Scientist: The target is a DUF721 domain-containing protein from Bacteroidales: MRRQNTESIGAVITQFLREQGLEKPFLEHKVVEAWPRLLGTTVAHYTGKMEVRNGVLYVQIRSAALRSELFLCRFKLVEKLNAEVGAEVLTDIRLL

The starting binder is a nanobody, numbered sequentially along its chain: EVQLVESGGGLVQAGGSLRLSCVASGIGFNGDYMAWYRQPPGNERDWVATILRGFISYADSVKGRFTVSRDNAKNTLYLQMNSLEPEDTATYYCWDILRSIWGQGTLVTVSS

Predicted structure:
């Protein structure tokens, strides 16, 4: 009754993306999607442009107080975002 | 208007424990984005921990010894401090990040 192909489909998709040179952009997009899920809608409201470049997440934060607190937490944030995506995509976060 | 009131500070011997409370009052309080700071005598305020919804991050100096928790029904933030050291002596403040509001502080003194 239940589907049993989900596990193997994920592995096939991942291998296909790797073979096409698309795995990195796909994982970087997953990081951007994980941000509002991890930090909630209030932080998402204050979040502007987001971009991943060379393993660094650049993110605009429109509240100075929130930006300062996120900076203090940046290494834990890297850990949590990578865990959410299931890969070591980020090495650092730059808050703008 | 939101106000924050810390309590639970006092004198404790090294190795001991204290639990601090930060009670919030006022219309529109949202306890999802809070922090604990401390100010040692004669020094600047130091970061202790930050709460961003269910995500909590601690300063390295307190990791494993201090724990933040919350009781939303009472609008109260807690800081459980274990294995206290004389270096933990400070006035402890809670901070509402989005409103930029400090509590009045509660003094913790750890004797050796």
């Amino acid at each position: 009754m239940r589907r049993q192909n989900t596990e193997s489909i994920g592995a096939v998709i991942t291998q296909f993306l790797r073979e096409q040179g698309l795995e990195k952009p796909f994982l970087e997009h997953k990081v951007v999607e994980a941000w509002p899920r991890l930090l909630g809608t209030t932080v998402a409201h204050y979040t502007g442009k987001m971009e991943v470049r060379n393993g660094v997440l650049y993110v605009q934060i429109r509240s100075a107080a929130l930006r300062s607190e996120l900076f203090l937490c940046r290494f834990k944030l890297v850990e949590k975002l990578n865990a959410e995506v299931g890969a070591e995509v980020l090495t650092d976060i730059r808050l703008l | 208007e939101v106000q924050l009131v810390e309590s639970g500070g006092g004198l404790v011997q090294a190795g001991g424990s204290l639990r601090l409370s930060c009670v919030a009052s006022g219309i529109g309080f949202n306890g999802d984005y809070m922090a604990w700071y401390r100010q040692p005598p004669g020094n600047e305020r130091d970061w202790v921990a930050t709460i961003l919804r269910g995500f909590i991050s601690y300063a390295d100096s307190v990791k494993g010894r201090f724990t933040v928790s919350r009781d939303n029904a009472k609008n109260t933030l807690y800081l459980q401090m274990n294995s206290l050291e004389p270096e933990d002596t400070a006035t402890y403040y809670c901070w509402d990040i989005l409103r930029s509001i400090w509590g009045q502080g509660t003094l913790v003194t750890v004797s050796s």

Colleague: Every structure and effect on binding here is computed rather than measured.

Scientist: Binder Gly54, in CDR2, has no stable contact with the target. What happens to binding in the G54E mutant?

Colleague: It likely stays put. Glutamate finds no lasting partner either, and the starting design remains the incumbent.

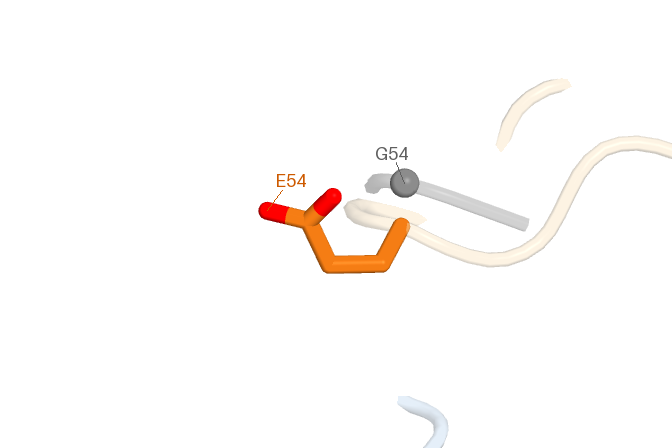
G54E, with the old residue gray and the new orange; target residues, otherwise blue, are too distant to appear. These views use one predicted model apiece and draw its polar contacts as dashes; the text goes by what most predictions agree on, which may be fewer bonds.

Scientist: Binder Phe55 lies against target Leu39, Cys73, Lys76, Leu77 and Lys80, and binder Ile97 against target Ala65, Leu66 and Glu69. How does F55W with I97N affect recognition?

Colleague: Predicted recognition suffers badly, and no reliable binding arrangement emerges. A larger ring may crowd one patch while a polar amide weakens the other, but their effects can't be separated.

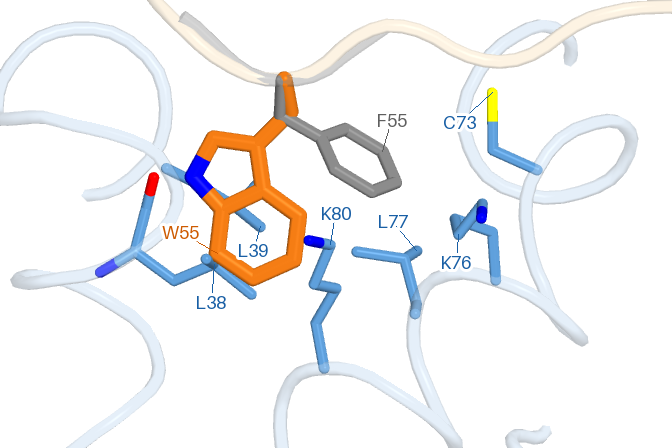
F55W overlaid on the incumbent's pose, beside target Leu38, Leu39, Cys73, Lys76, Leu77 and Lys80.

Scientist: Binder Leu98, in CDR3, rests on target Tyr46. Would L98W compromise the hold?

Colleague: Yes, the predicted hold weakens. The binder sits differently, with tryptophan against target Cys73, Lys76, Leu77 and Lys80, and its backbone hydrogen-bonded to that last lysine. Perhaps the indole fits poorly in leucine's place.

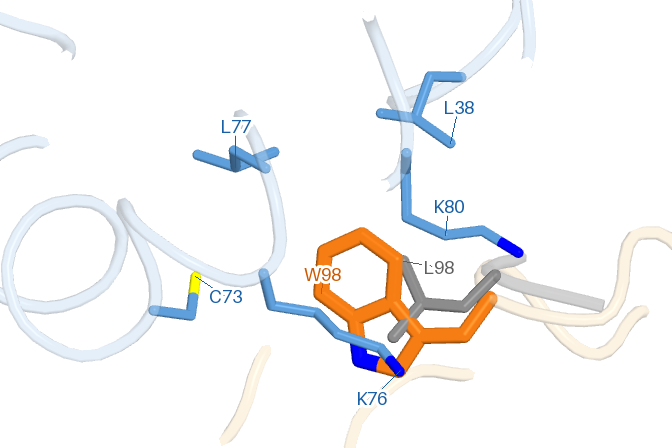
L98W, with the old binder overlaid on the new pose, near target Cys73, Lys76, Leu77 and Lys80.

Scientist: Binder Thr50, in CDR2, touches target Glu69 and Cys73, hydrogen-bonding to the glutamate. Is T50M a gain-of-affinity mutation?

Colleague: No, predicted affinity falls sharply, leaving the binder's placement uncertain. Methionine has no hydroxyl to donate that hydrogen bond, which probably matters.

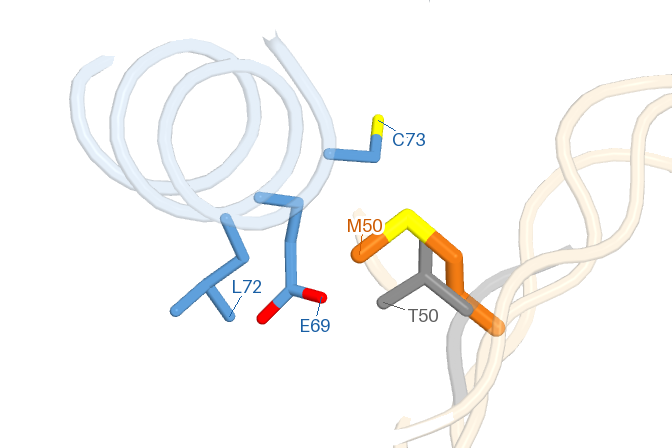
T50M beside target Glu69, Leu72 and Cys73.

Scientist: Binder Leu52, in CDR2, meets target Leu39 and Cys73, while binder Leu98 meets target Tyr46. What happens with L52G plus L98G?

Colleague: Predicted binding drops steeply, with no convincing complex. Glycines remove nonpolar surface and loosen the backbone, and either mutation could be responsible.

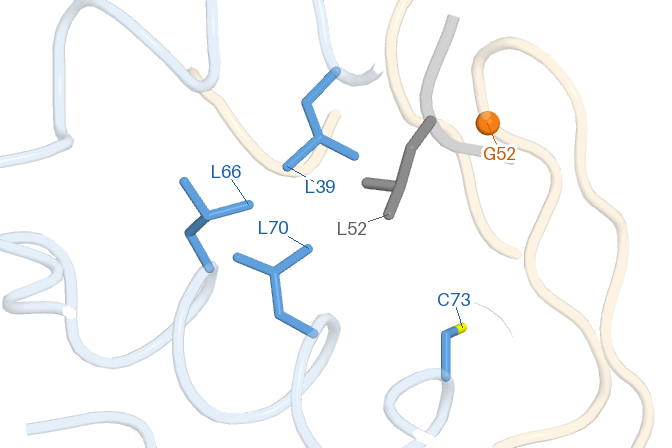
L52G beside target Leu39, Leu66, Leu70 and Cys73.

Scientist: Binder Phe29 and Gly31, in CDR1, have no consistent target contacts. Can you help me understand how F29A with G31T affects recognition?

Colleague: Recognition is predicted to improve, and this mutant becomes the incumbent. Neither new residue steadily touches the target, so contacts don't explain the gain, and neither mutation can be credited alone.

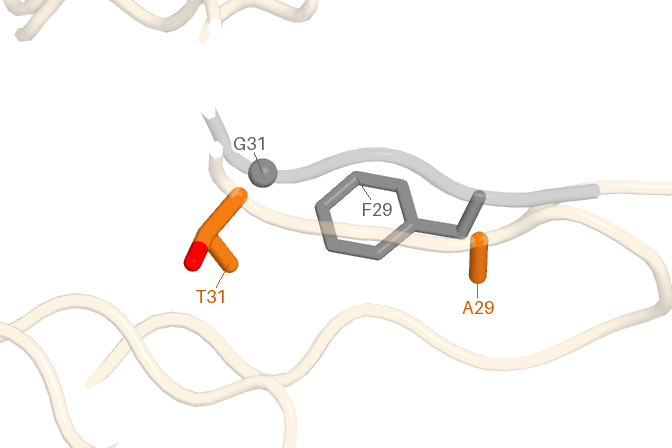
F29A and G31T, with no target residue close enough to draw.

Scientist: Binder Ala35, in CDR1, grazes target Glu69, and binder Leu52 now touches target Leu39 and Leu70. Would A35Y with L52Y compromise the hold?

Colleague: Yes, severely in the prediction, which offers no dependable pose. There may be too little room for one or both aromatic rings.

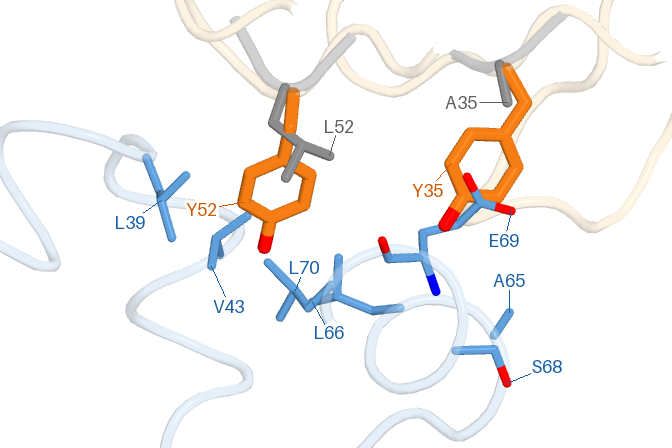
A35Y and L52Y overlaid on the incumbent's pose, near target Leu39, Val43, Leu66, Glu69 and Leu70.

Scientist: Binder Gly54 still lacks a stable target contact. Is G54E a gain-of-affinity mutation alongside F29A and G31T?

Colleague: Yes, predicted affinity improves, and G54E joins them in the incumbent. The glutamate makes no lasting contact that would explain this. It was neutral earlier, so its effect may depend on the surrounding sequence.

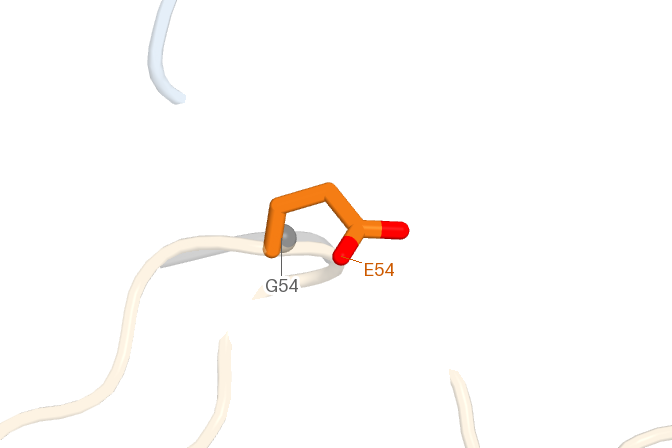
G54E, with no target residue within drawing range.

Scientist: Binder Ser57, in CDR2, sits against target Cys73 and Lys76. What happens to binding with S57G?

Colleague: It is expected to stay about level, so the incumbent stands. Glycine only brushes target Cys73, but binder Trp47 gains contact with that cysteine and binder Leu52 with target Leu70, possibly compensating.

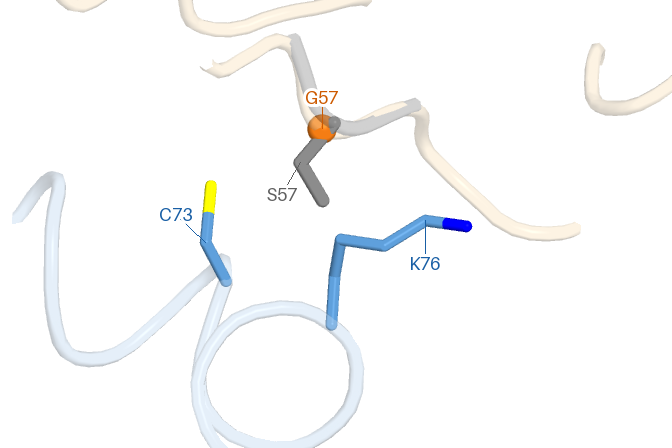
S57G beside target Cys73 and Lys76.

Scientist: Binder Ile97, in CDR3, covers target Ala65, Leu66 and Glu69. I wonder what I97T does to recognition.

Colleague: Modelled recognition suffers. Threonine reaches the same residues, while binder Leu52 and Arg53 gain contacts with target Leu70 and Gly40, respectively. This helical patch probably prefers isoleucine's larger, nonpolar surface, which would also fit the mutant containing I97N.

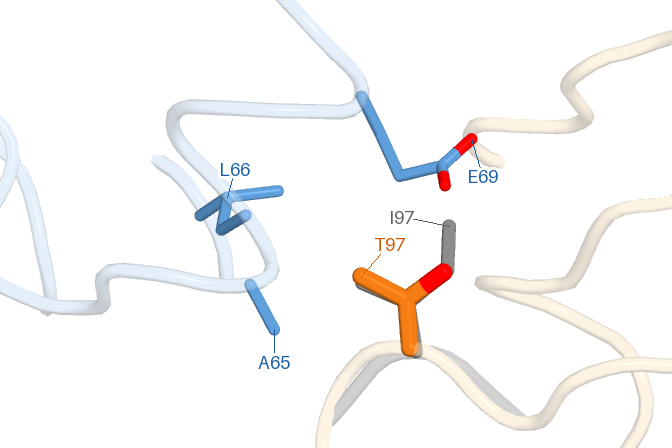
I97T beside target Ala65, Leu66 and Glu69.

Scientist: Binder Leu52 touches target Leu39, and binder Phe55 now spans target Leu38, Leu39, Cys73, Lys76, Leu77 and Lys80. Would L52I with F55R loosen the hold?

Colleague: Yes, the predicted hold is far weaker, without a trustworthy placement. Arginine plausibly suits a patch of leucines and positively charged lysines poorly, though isoleucine's different branching could contribute.

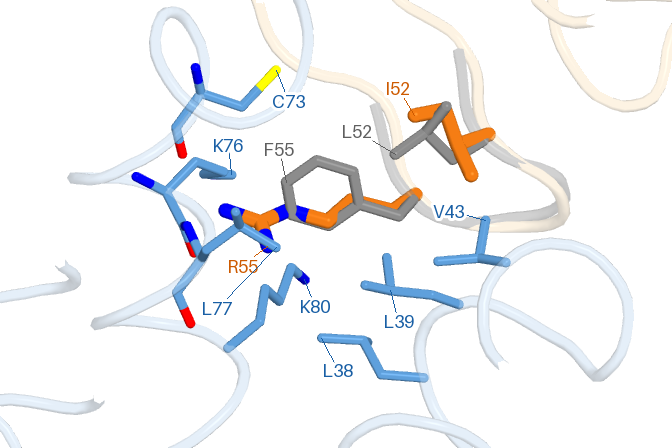
L52I and F55R overlaid on the incumbent's pose, near target Leu38, Leu39, Cys73, Lys76, Leu77 and Lys80.

Scientist: Binder Ala35 just reaches target Glu69. Does A35E raise affinity?

Colleague: No, computed affinity plunges, and the binding arrangement is uncertain. Added bulk may crowd this spot, as tyrosine might, and the two glutamates could also repel each other.

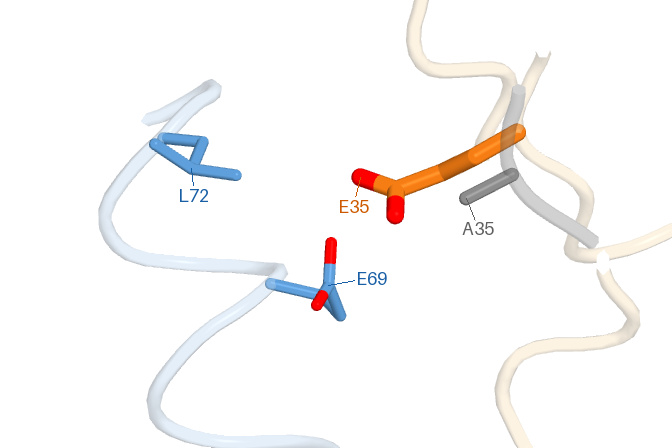
A35E beside target Glu69 and Leu72.

Scientist: Binder Leu52 leans on target Leu39. What happens to binding in the L52W mutant?

Colleague: It is predicted to fall a long way, with no credible docking position. Tryptophan is probably too bulky here, consistent with the mutant containing L52Y.

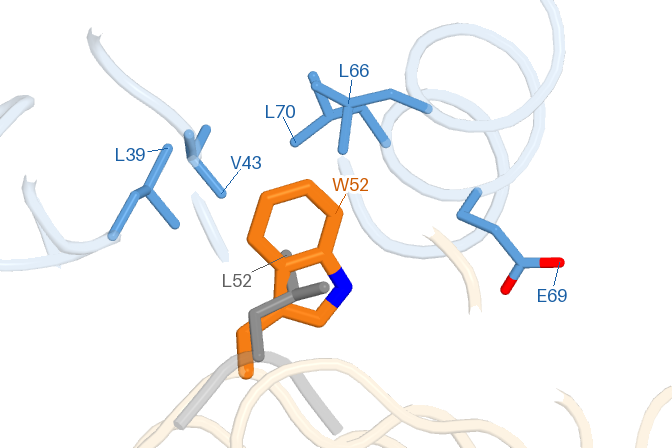
L52W beside target Leu39, Val43, Leu66, Glu69 and Leu70.

Scientist: Take that leucine again, against target Leu39, and binder Ile56, which skims target Lys76. How does L52A with I56M affect recognition?

Colleague: Predicted recognition declines. Alanine scarcely reaches target Leu38 and Leu39, and methionine still only skims the lysine. Binder Trp47 gains a hydrogen bond to target Glu69, but binder Ile97 loses target Ala65. Alanine may underfill a leucine-sized space, though I56M could share the blame.

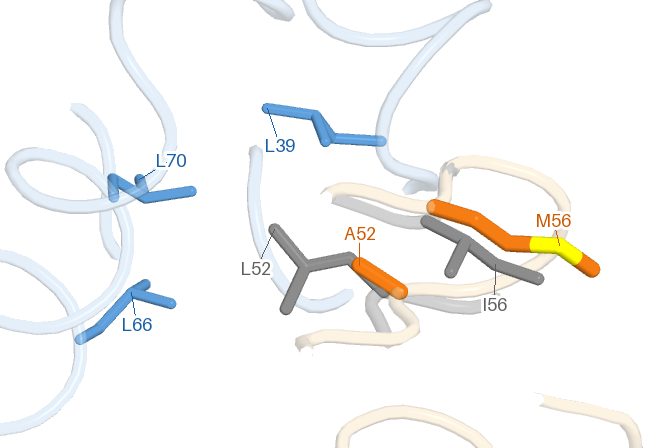
L52A and I56M, with target Leu39, Leu66 and Leu70.

Scientist: Binder Phe55 nestles among target Leu38, Leu39, Cys73, Lys76, Leu77 and Lys80. Would F55Y compromise the hold?

Colleague: Yes, the hold is expected to weaken. Tyrosine retains only target Leu38 and Lys80, and binder Ser57 loses target Lys76. That is despite binder Leu52 gaining target Cys73, and binder Arg53 touching target Leu39 and hydrogen-bonding to target Leu38's backbone. The added hydroxyl may keep the ring from settling into this patch.

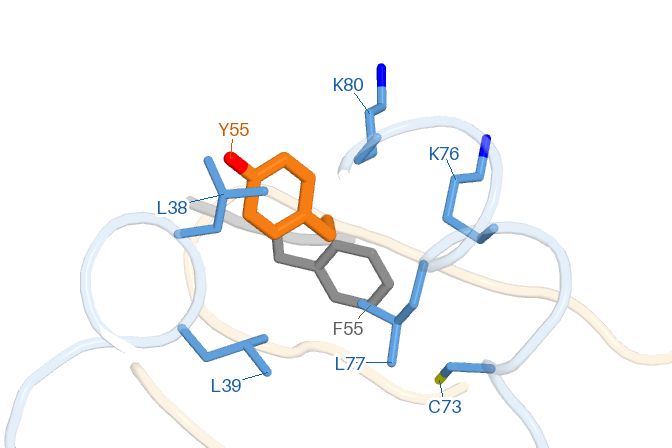
F55Y beside target Leu38, Leu39, Cys73, Lys76, Leu77 and Lys80.

Scientist: Binder Thr50 still contacts target Cys73 and hydrogen-bonds to target Glu69. Is T50M a gain-of-affinity mutation in the present incumbent?

Colleague: No, it greatly reduces predicted affinity. Methionine touches both residues but lacks the hydrogen bond. Binder Phe55 also loses target Leu38, and binder Ser57 loses target Cys73 and Lys76, suggesting that the longer side chain disturbs its neighbours.

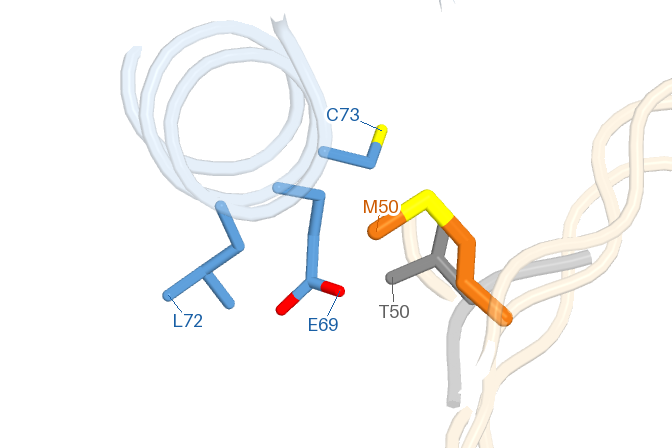
T50M with target Glu69, Leu72 and Cys73.

Scientist: With that threonine against target Glu69 and Cys73, what happens to binding in the T50K mutant?

Colleague: Predicted binding goes down sharply, with no well-defined complex. Lysine could in principle pair with glutamate, but like methionine it is probably too long for this site.

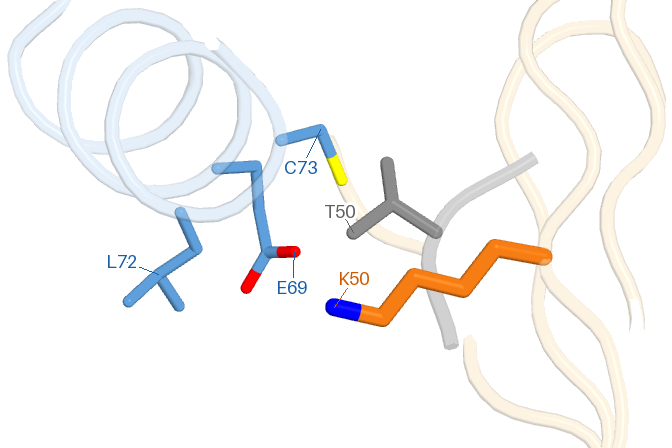
T50K beside target Glu69, Leu72 and Cys73.

Scientist: Which design comes out best overall?

Colleague: The incumbent carrying F29A, G31T and G54E, which has a confidently modelled interface and far better predicted binding than the start: EVQLVESGGGLVQAGGSLRLSCVASGIGANTDYMAWYRQPPGNERDWVATILREFISYADSVKGRFTVSRDNAKNTLYLQMNSLEPEDTATYYCWDILRSIWGQGTLVTVSS

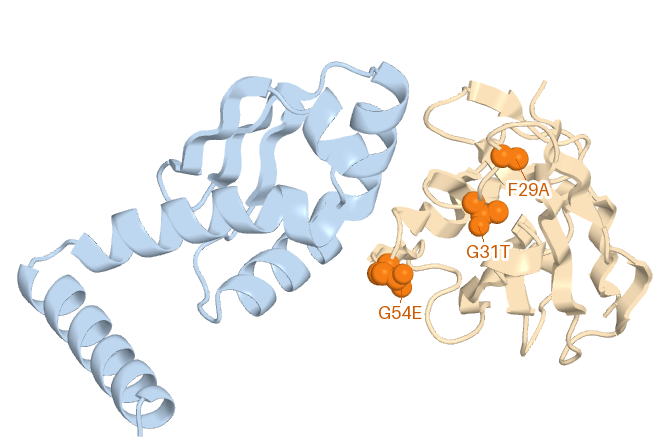
The whole final complex, target pale blue and binder pale orange, with side chains that differ from the start as orange spheres.

Scientist: So what does this target want from a binder?

Colleague: The predictions favor closely fitting nonpolar side chains against its helices: phenylalanine at binder position 55, leucines at 52 and 98, and isoleucine at 97. Near target Glu69, they favor a short hydrogen-bond donor, threonine, at binder position 50 and a small residue at 35.

Binder Tyr33 hydrogen-bonds to target Leu39's backbone, while in the binder's framework Tyr37 hydrogen-bonds to target Glu69 and Trp47 rests on target Leu72, though no mutant tests these. Binder Ser57 tolerates glycine.

The predicted gains come from binder Ala29 and Thr31 together, then Glu54, all without steady target contacts. The predictions therefore favor varying such positions while preserving the central contacts. In the binder, that means avoiding long side chains at 50, bulk or negative charge at 35, large size changes at 52 or 98, and added polarity at 55 or 97.